# An antibody Fv against a Bacteroides tetratricopeptide repeat protein

The binder covers a patch of helices and connecting loops on a tetratricopeptide repeat protein from Bacteroides sp. 224, possibly a single domain of the full protein. The patch mixes nonpolar side chains with polar and charged ones and stretches of exposed backbone. All structures and binding effects here are computational predictions, with no experimental measurement behind them.

Target: NNAAALLISNEEYQTARRLLEKVSPQSPSVWNNLGVIALQLGELDKAEELLNQAALVGLKEAVHNLEEVKKKREDDKKLKIEN

Starting Fv: VH: QVQLQESGPGLVKPSETLSLTCTVSGGSIISSNSIWGWIRQPPGKGLEWIGSIFGSGSTLYNPSLKSRVTISVDTSKNQFSLKMNSMTAADTAVYYCARLVFVLGIDSGKSPSELKKYWGQGTLVTVSS VL: QSALTQPPSVSGAPGQRVAISCTGSSASIGDSTFVHWYQQLPRTAPKLLIYGDDQRPSGVPDRFSGSQSGTSASLVITGLQPEDEADYFCQSFDISLDAIVFGTGTKVTVL

Predicted complex (target, then binder):
């Protein structure tokens, strides 16, 4: 998890995801980090599912990250309507 | 309104497996905004979280109990269940099922009424020969 | 193991103010996780009283308030009423354990 956090801060998302997916998925901090990775890769449904679960246990960072997913969905929706 | 009711035996012999079921009415257990939990309270003592299950089927367990606890869901009966192996006298407690929903504020899309945590009445489980 | 620490009891006369502390660590309270509070009346299940550090669900009187600072949280009851006599528990999520944790509990006595 610490190695994955360093990779995320350096924007090495695919490597961070592979590292985290080898760890047990029953950790809310892992869910939060995988959700951030999914958000940065544009996988908004996956990001929301993971971040929502982390937020439901009370992680403040996950609540913030979930707001970013919602903002990205609205921005993407505006772009499609303009086409 | 959501209601929860625990069911199962009140007496368990040492070394045997406790099996409890929580029946949920007035709402669906597969809601993405809900976390369903088991909590216990030994007589005269505090609350201990046992574990939880999310609408997605994901589970989370108390690390000190994880080796002997399984939580599962039966969506067709709108129920979730607790199995706890290797019971001892130290496991004697009132067992609660609960909807453990965290409120993320108005902007999260959750209303205050959805944010109420609902608990069952509790069922006393005694571990005794 | 790593329960949140609360005083075992506090008391006050009707109309007075009482405060209940809830002390954790940087992993269980503070920047990482929200704190919730429950009221448990005698022989009943706990009921959510405060969520998200300081938010009141509908139906909870405004004499109950919560706050969080550093690695501690506080529940304050102003205008203490006889029906407030109960056990109170804080609850958070401990990121080092990946576990929901409850406080040790505080009995409020109305004199």
């Amino acid at each position: 998890n610490n190695a994955a956090a360093l990779l995320i801060s350096n924007e090495e998302y695919q490597t961070a995801r592979r590292l985290l997916e080898k760890v047990s998925p029953q950790s809310p901090s892992v869910w939060n980090n995988l959700g951030v990775i999914a958000l940065q890769l544009g996988e908004l449904d996956k990001a929301e599912e993971l971040l929502n679960q982390a937020a439901l246990v009370g992680l403040k960072e996950a609540v913030h990250n979930l707001e970013e997913v919602k903002k990205k969905r609205e921005d993407d929706k505006k772009l499609k309507i303009e086409n | 309104q959501v209601q929860l009711q625990e069911s199962g035996p009140g007496l368990v012999k040492p070394s045997e497996t406790l099996s409890l079921t929580c029946t949920v009415s007035g709402g669906s257990i597969i809601s993405s905004n809900s976390i369903w939990g088991w909590i216990r309270q030994p007589p005269g003592k505090g609350l201990e979280w046992i574990g939880s299950i999310f609408g997605s089927g994901s589970t989370l367990y108390n690390p000190s109990l994880k080796s002997r606890v399984t939580i599962s869901v039966d969506t067709s009966k709108n129920q979730f269940s607790l199995k706890m192996n290797s019971m001892t006298a130290a496991d004697t407690a009132v067992y609660y099922c609960a909807r453990l929903v965290f409120v993320l504020g108005i902007d999260s899309g959750k209303s205050p009424s959805e944010l109420k945590k609902y608990w069952g009445q509790g069922t006393l489980v005694t571990v005794s020969s | 193991q790593s329960a949140l620490t609360q005083p075992p009891s506090v008391s006050g006369a009707p109309g007075q103010r009482v405060a209940i502390s809830c002390t954790g660590s940087s992993a269980s309270i503070g920047d990482s996780t929200f704190v919730h509070w429950y009221q448990q009346l005698p022989r009943t299940a706990p009921k959510l009283l405060i969520y998200g550090d300081d938010q009141r669900p509908s139906g909870v009187p405004d004499r109950f308030s919560g706050s969080q600072s550093g690695t501690s949280a506080s529940l304050v009851i102003t205008g203490l009423q006889p029906e407030d006599e109960a056990d109170y528990f804080c609850q958070s999520f401990d990121i080092s354990l990946d576990a929901i944790v409850f406080g040790t509990g505080t009995k409020v006595t109305v004199l």

Numbering runs sequentially along each chain, without an antibody numbering scheme. Binder residues are marked heavy or light, and unmarked residues belong to the target. Each mutant is built on, and compared with, the best design so far, called the incumbent.

## The loops around P28 and K60

Heavy S32R with light D98N is predicted to leave binding about the same, so the starting design remains the incumbent. Heavy R32 keeps the hydrogen bond to N52, a backbone interaction that needs no particular side chain. Light N98 still touches S27 but gives up its hydrogen bond there and its contact with P28. Heavy-chain bonds to Q26 also go, perhaps offset by new packing against W31.

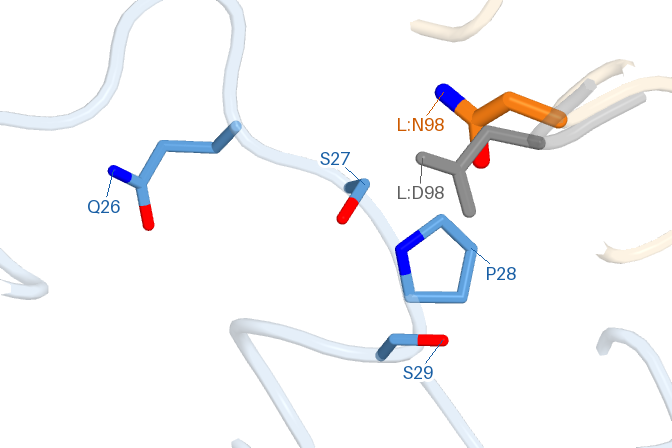
Light D98N beside target Q26, S27, P28 and S29, with the old side chain gray, the new one orange and target residues blue. Throughout, dashed lines are the polar contacts of just the one model drawn; the text counts only contacts that most of the models share.

Combining heavy S34M, light S32H and light I95L also makes no clear difference in silico. Light L95 gains contact with L59, while heavy M34 only grazes L56, as serine did. Light H32 preserves the backbone hydrogen bond to K60, which may explain why the larger side chain is tolerated.

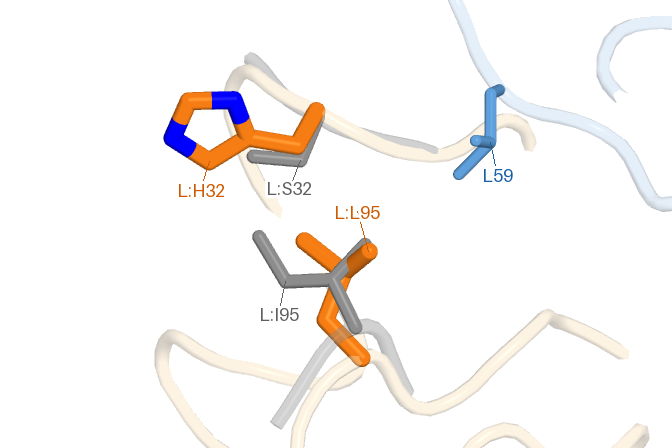
Light S32H and light I95L with target L59.

The mutant carrying heavy Y61H and light F34G is predicted to weaken binding greatly. Heavy Y61 had only a marginal contact with Q26 to lose. Light F34, however, lay against G58, K60 and V63 and bonded to the G58 backbone, and glycine keeps none of this. Removing that ring is the likelier cause.

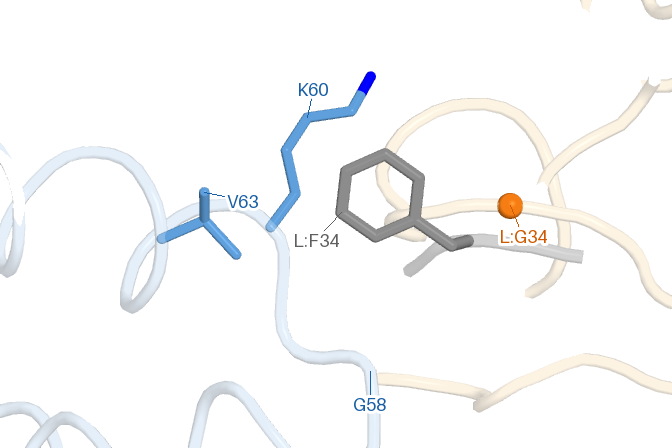
Light F34G with target G58, K60 and V63.

## The helical face and its edges

Heavy S58L plus light D53W is expected to reduce affinity. The leucine gains nonpolar contact with W31, but the tryptophan can only lean against K60 where aspartate formed a salt bridge. That trade plausibly costs more than it returns, and the hydrogen bond from heavy S56 to Q53 also disappears.

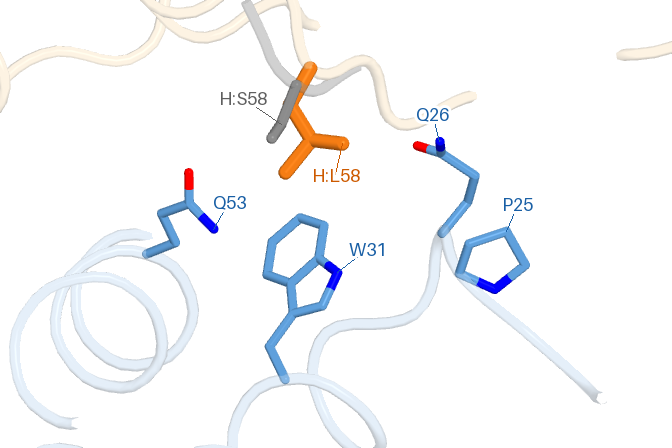
Heavy S58L among target P25, Q26, W31 and Q53.

Heavy F54Y paired with light D98N is predicted to strengthen binding, and both replacements enter the new incumbent. Tyrosine keeps a ring against W31, Q53 and L56, loses V57 and adds a hydrogen bond to the Q53 backbone. Light N98 again retains only its S27 contact. Since it brought no gain alongside heavy S32R, the tyrosine is an appealing explanation, but neither replacement is tested alone.

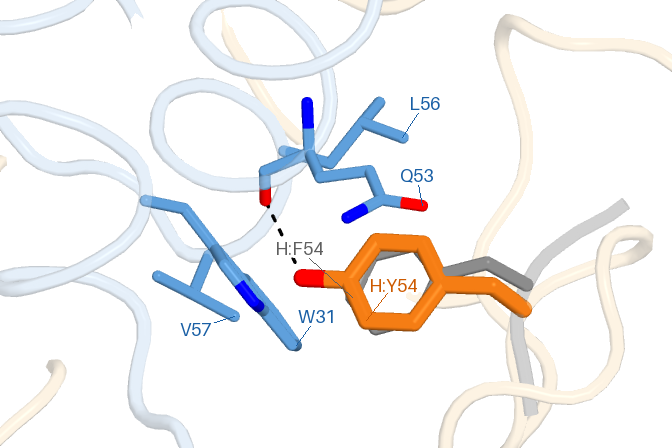
Heavy F54Y with target W31, Q53, L56 and V57.

With heavy G105I and light F34Q, the Fv is less likely to bind, by the model. Isoleucine reaches V63 and E67, where glycine made no lasting contact. Glutamine holds on to G58 and K60 but loses V63, suggesting that a flexible polar side chain substitutes poorly for the ring.

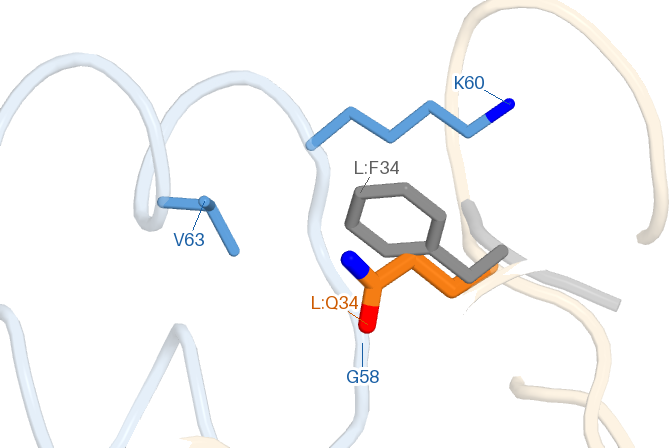
Light F34Q with target G58, K60 and V63.

A mutant with heavy S34Y, light F93S and light N98D underperforms in silico. The restored aspartate hydrogen bonds to S27 and S29, and heavy Y34 remains marginal to L56. Light S93 bonds to the V57 backbone but abandons the phenylalanine's packing against P28, V57 and L59. The added polar bonds apparently cannot repay the lost nonpolar cover.

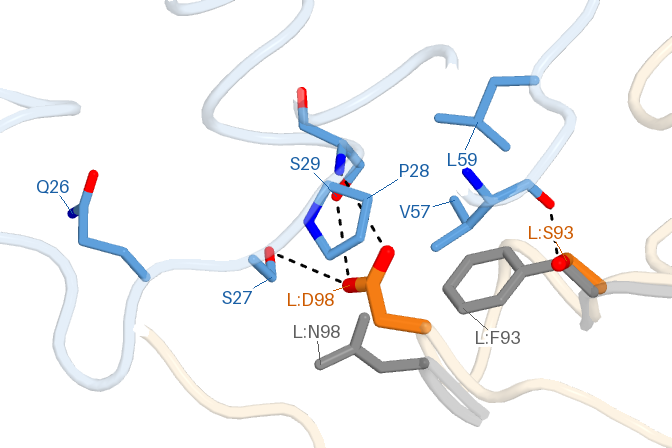
Light N98D and light F93S near target Q26, S27, P28, S29, V57 and L59.

Heavy S34D, heavy Y54L and light F34L together are expected to give a much weaker binder. The model cannot place this Fv reliably, so there are no new contacts to read. Losing both rings while putting a charge near L56 is a plausible cause.

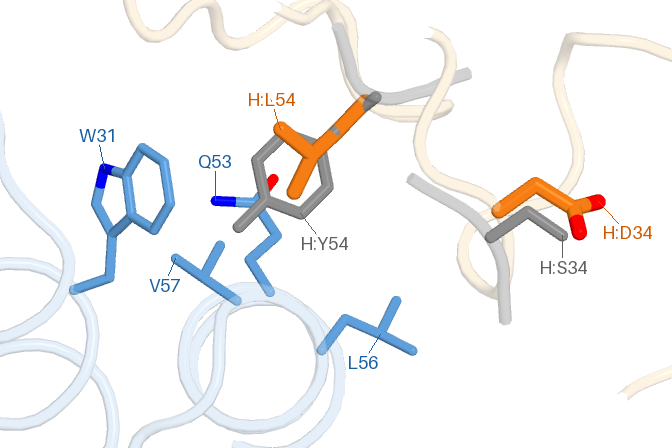
Heavy Y54L and heavy S34D with target W31, Q53, L56 and V57.

## The nonpolar patch from P28 to V63

Light F34W with light F93E is far less likely to bind, by the model, and its position on the target is likewise uncertain. Glutamate would bring a charge to nonpolar P28, V57 and L59, while tryptophan may be too bulky beside G58. Either could be responsible.

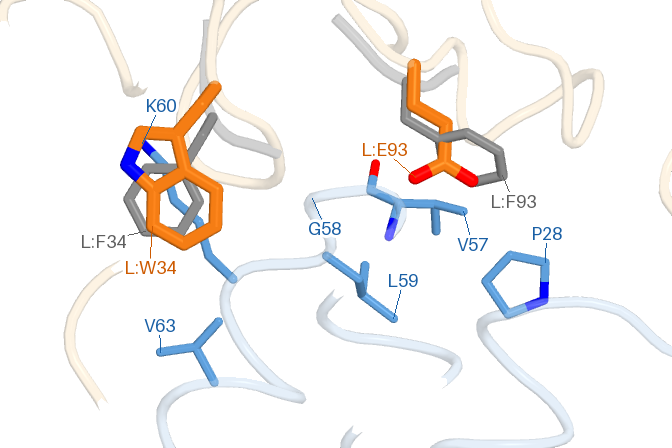
Light F34W and light F93E with target P28, V57, G58, L59, K60 and V63.

Replacing three residues, heavy L60V, heavy F102L and light T33W, is predicted to weaken binding sharply. Tryptophan adds P28 to the threonine's contacts with G58 and L59, and heavy L102 still meets L56. The shorter heavy V60 no longer reaches P28, however, and heavy Y54 loses L56 and its bond to Q53. The heavy chain seems to sit less well.

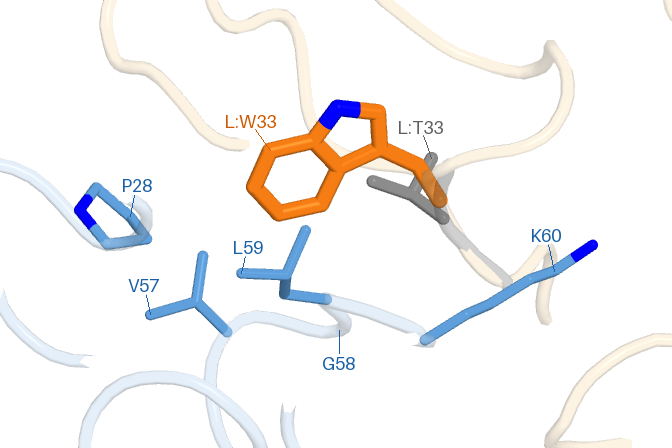
Light T33W with target P28, V57, G58, L59 and K60.

Heavy L104I, light S32L and light N98Y are expected to reduce affinity severely. The original residues skimmed V63, bonded to the K60 backbone and touched S27, respectively. No dependable complex emerges for the mutant, so contacts cannot explain the size of the drop.

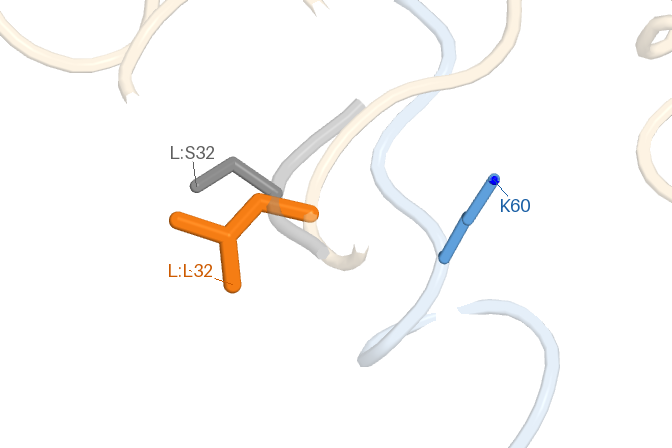
Light S32L beside target K60.

The pair heavy I35V and light D53N underperforms the incumbent in silico. Valine keeps L56 but falls short of V57. Neutral asparagine cannot form the salt bridge and scarcely meets K60, a second hint that this lysine prefers an acidic partner.

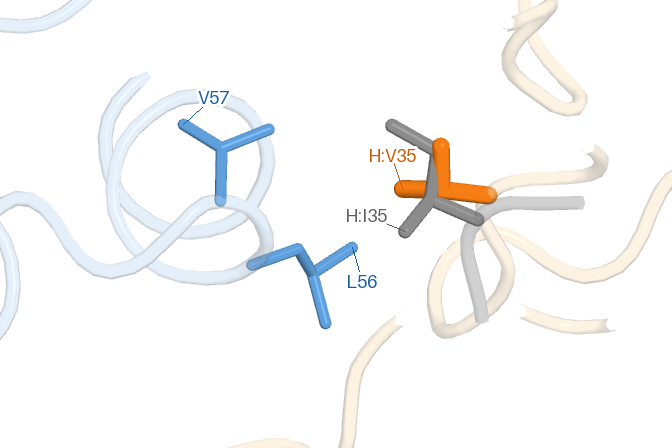
Heavy I35V with target L56 and V57.

## Around Q53, L56 and the adjoining loop

Heavy Y54E, heavy S58I and light T33W are expected to make a weaker binder. Isoleucine keeps the W31 contact and tryptophan again reaches P28. Glutamate retains only Q53, losing the tyrosine's backbone bond and its contacts with W31 and L56. A charged side chain probably suits this largely nonpolar site poorly.

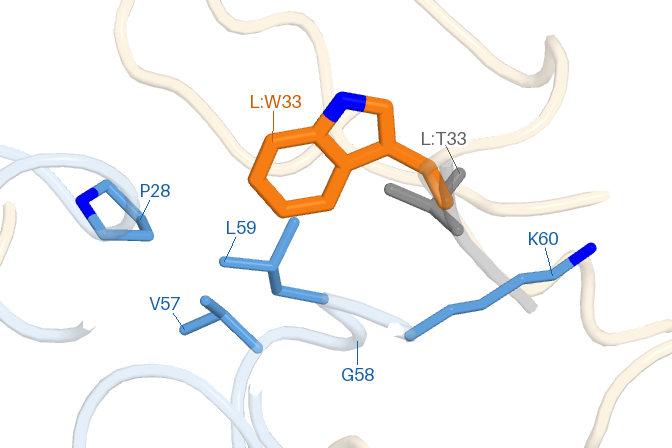
Light T33W beside target P28, V57, G58, L59 and K60.

For heavy F102Q with light S32D, the prediction is weaker binding. Glutamine still touches L56, though it is a less natural partner for leucine, and aspartate keeps the backbone bond to K60 without forming a salt bridge. Losses elsewhere, at Q53, L59 and S27, suggest a slightly shifted fit.

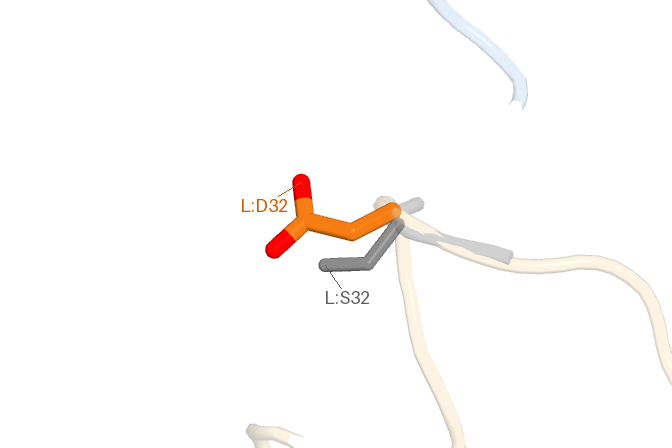
Light S32D, with no target residue close enough to be drawn.

Heavy Y54S together with heavy S56L underperforms by a wide margin in silico. Serine is too small to cover W31 and L56 and only brushes Q53. Leucine finds E49 but cannot supply the hydrogen bond that heavy S56 made to Q53. Much of the grip on this helix goes, which likely explains the drop.

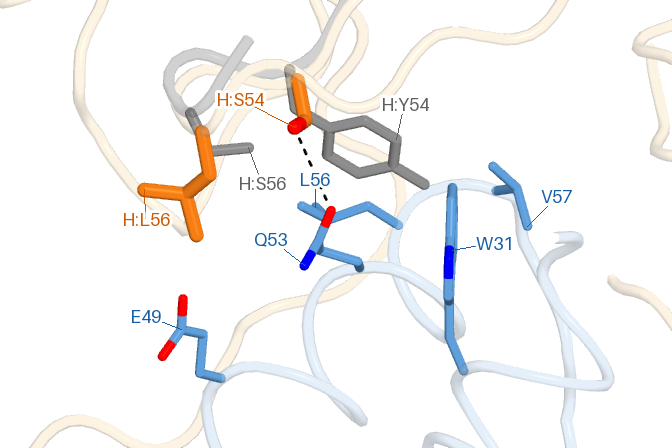
Heavy Y54S and heavy S56L with target W31, E49, Q53, L56 and V57.

Light T33Y and light N98F are predicted to weaken binding. Phenylalanine adds contact with P28, while tyrosine keeps L59 but loses G58. The heavy chain also loses packing against W31 and a hydrogen bond to Q53, so the extra bulk may displace it.

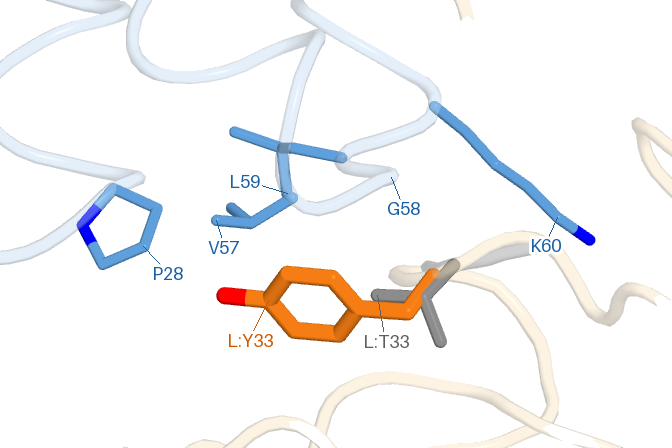
Light T33Y with target P28, V57, G58, L59 and K60.

The combination of heavy I30T, heavy I35G and heavy Y54F is expected to enhance affinity and becomes the incumbent. Heavy position 30 makes no lasting contact with either side chain. Glycine surrenders most of the isoleucine's contact with L56 and V57, while the restored phenylalanine regains V57 and loses the Q53 backbone bond. Heavy L100 now meets L56, heavy F102 reaches N52 and heavy S56 touches E49. Removing the isoleucine may let these loops settle closer, though no mutant isolates that effect.

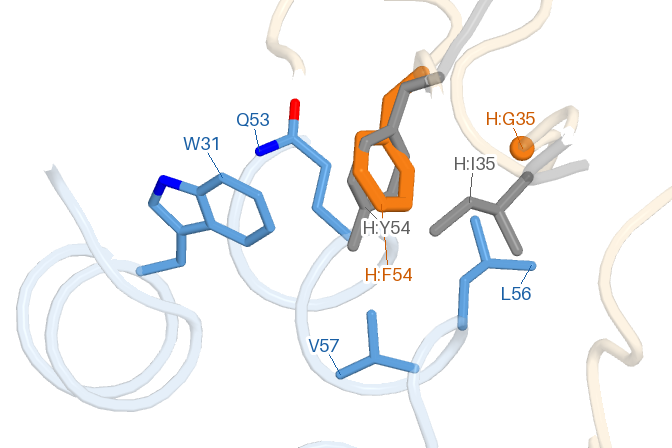
Heavy Y54F and heavy I35G with target W31, Q53, L56 and V57.

## The resulting interface

The best design overall differs from the start by heavy I30T, heavy I35G and light D98N. It is predicted to bind far more strongly than the start, with a confidently modelled interface.

Final Fv: VH: QVQLQESGPGLVKPSETLSLTCTVSGGSITSSNSGWGWIRQPPGKGLEWIGSIFGSGSTLYNPSLKSRVTISVDTSKNQFSLKMNSMTAADTAVYYCARLVFVLGIDSGKSPSELKKYWGQGTLVTVSS VL: QSALTQPPSVSGAPGQRVAISCTGSSASIGDSTFVHWYQQLPRTAPKLLIYGDDQRPSGVPDRFSGSQSGTSASLVITGLQPEDEADYFCQSFDISLNAIVFGTGTKVTVL

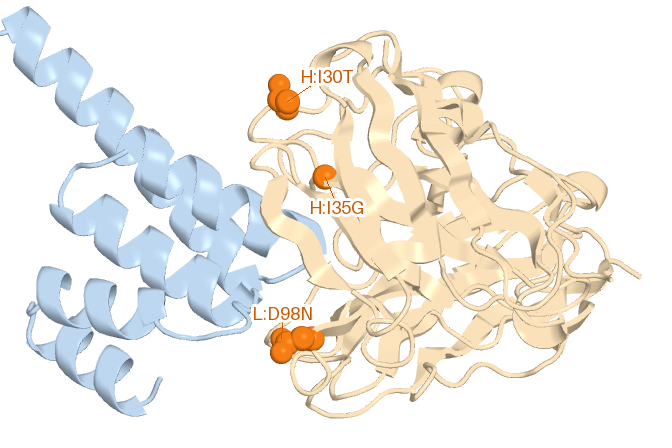
The final complex, with the target pale blue, the binder pale orange and side chains that differ from the start as orange spheres.

Because every mutant combines replacements, preferences at single positions are inferences. The predictions favor phenylalanine or tyrosine at heavy 54, over W31, Q53 and L56. They favor phenylalanine at light 34, against the G58 to V63 stretch, and at light 93, over P28, V57 and L59. Nonpolar heavy L60 covers P28, while heavy L100, heavy F102 and heavy L104 together cover L56, V63 and L66, possibly helped by glycine at heavy 35.

Around that core, the predictions favor aspartate at light 53 for K60 and serine at heavy 56 for Q53. Heavy 32 and light 32 bond through their backbones and accept some variation. The model disfavors shrinking or charging the core aromatics, removing the K60 salt bridge and placing large rings at light 33 or light 98. Extra contacts at the edge do not appear to compensate for disturbing the center.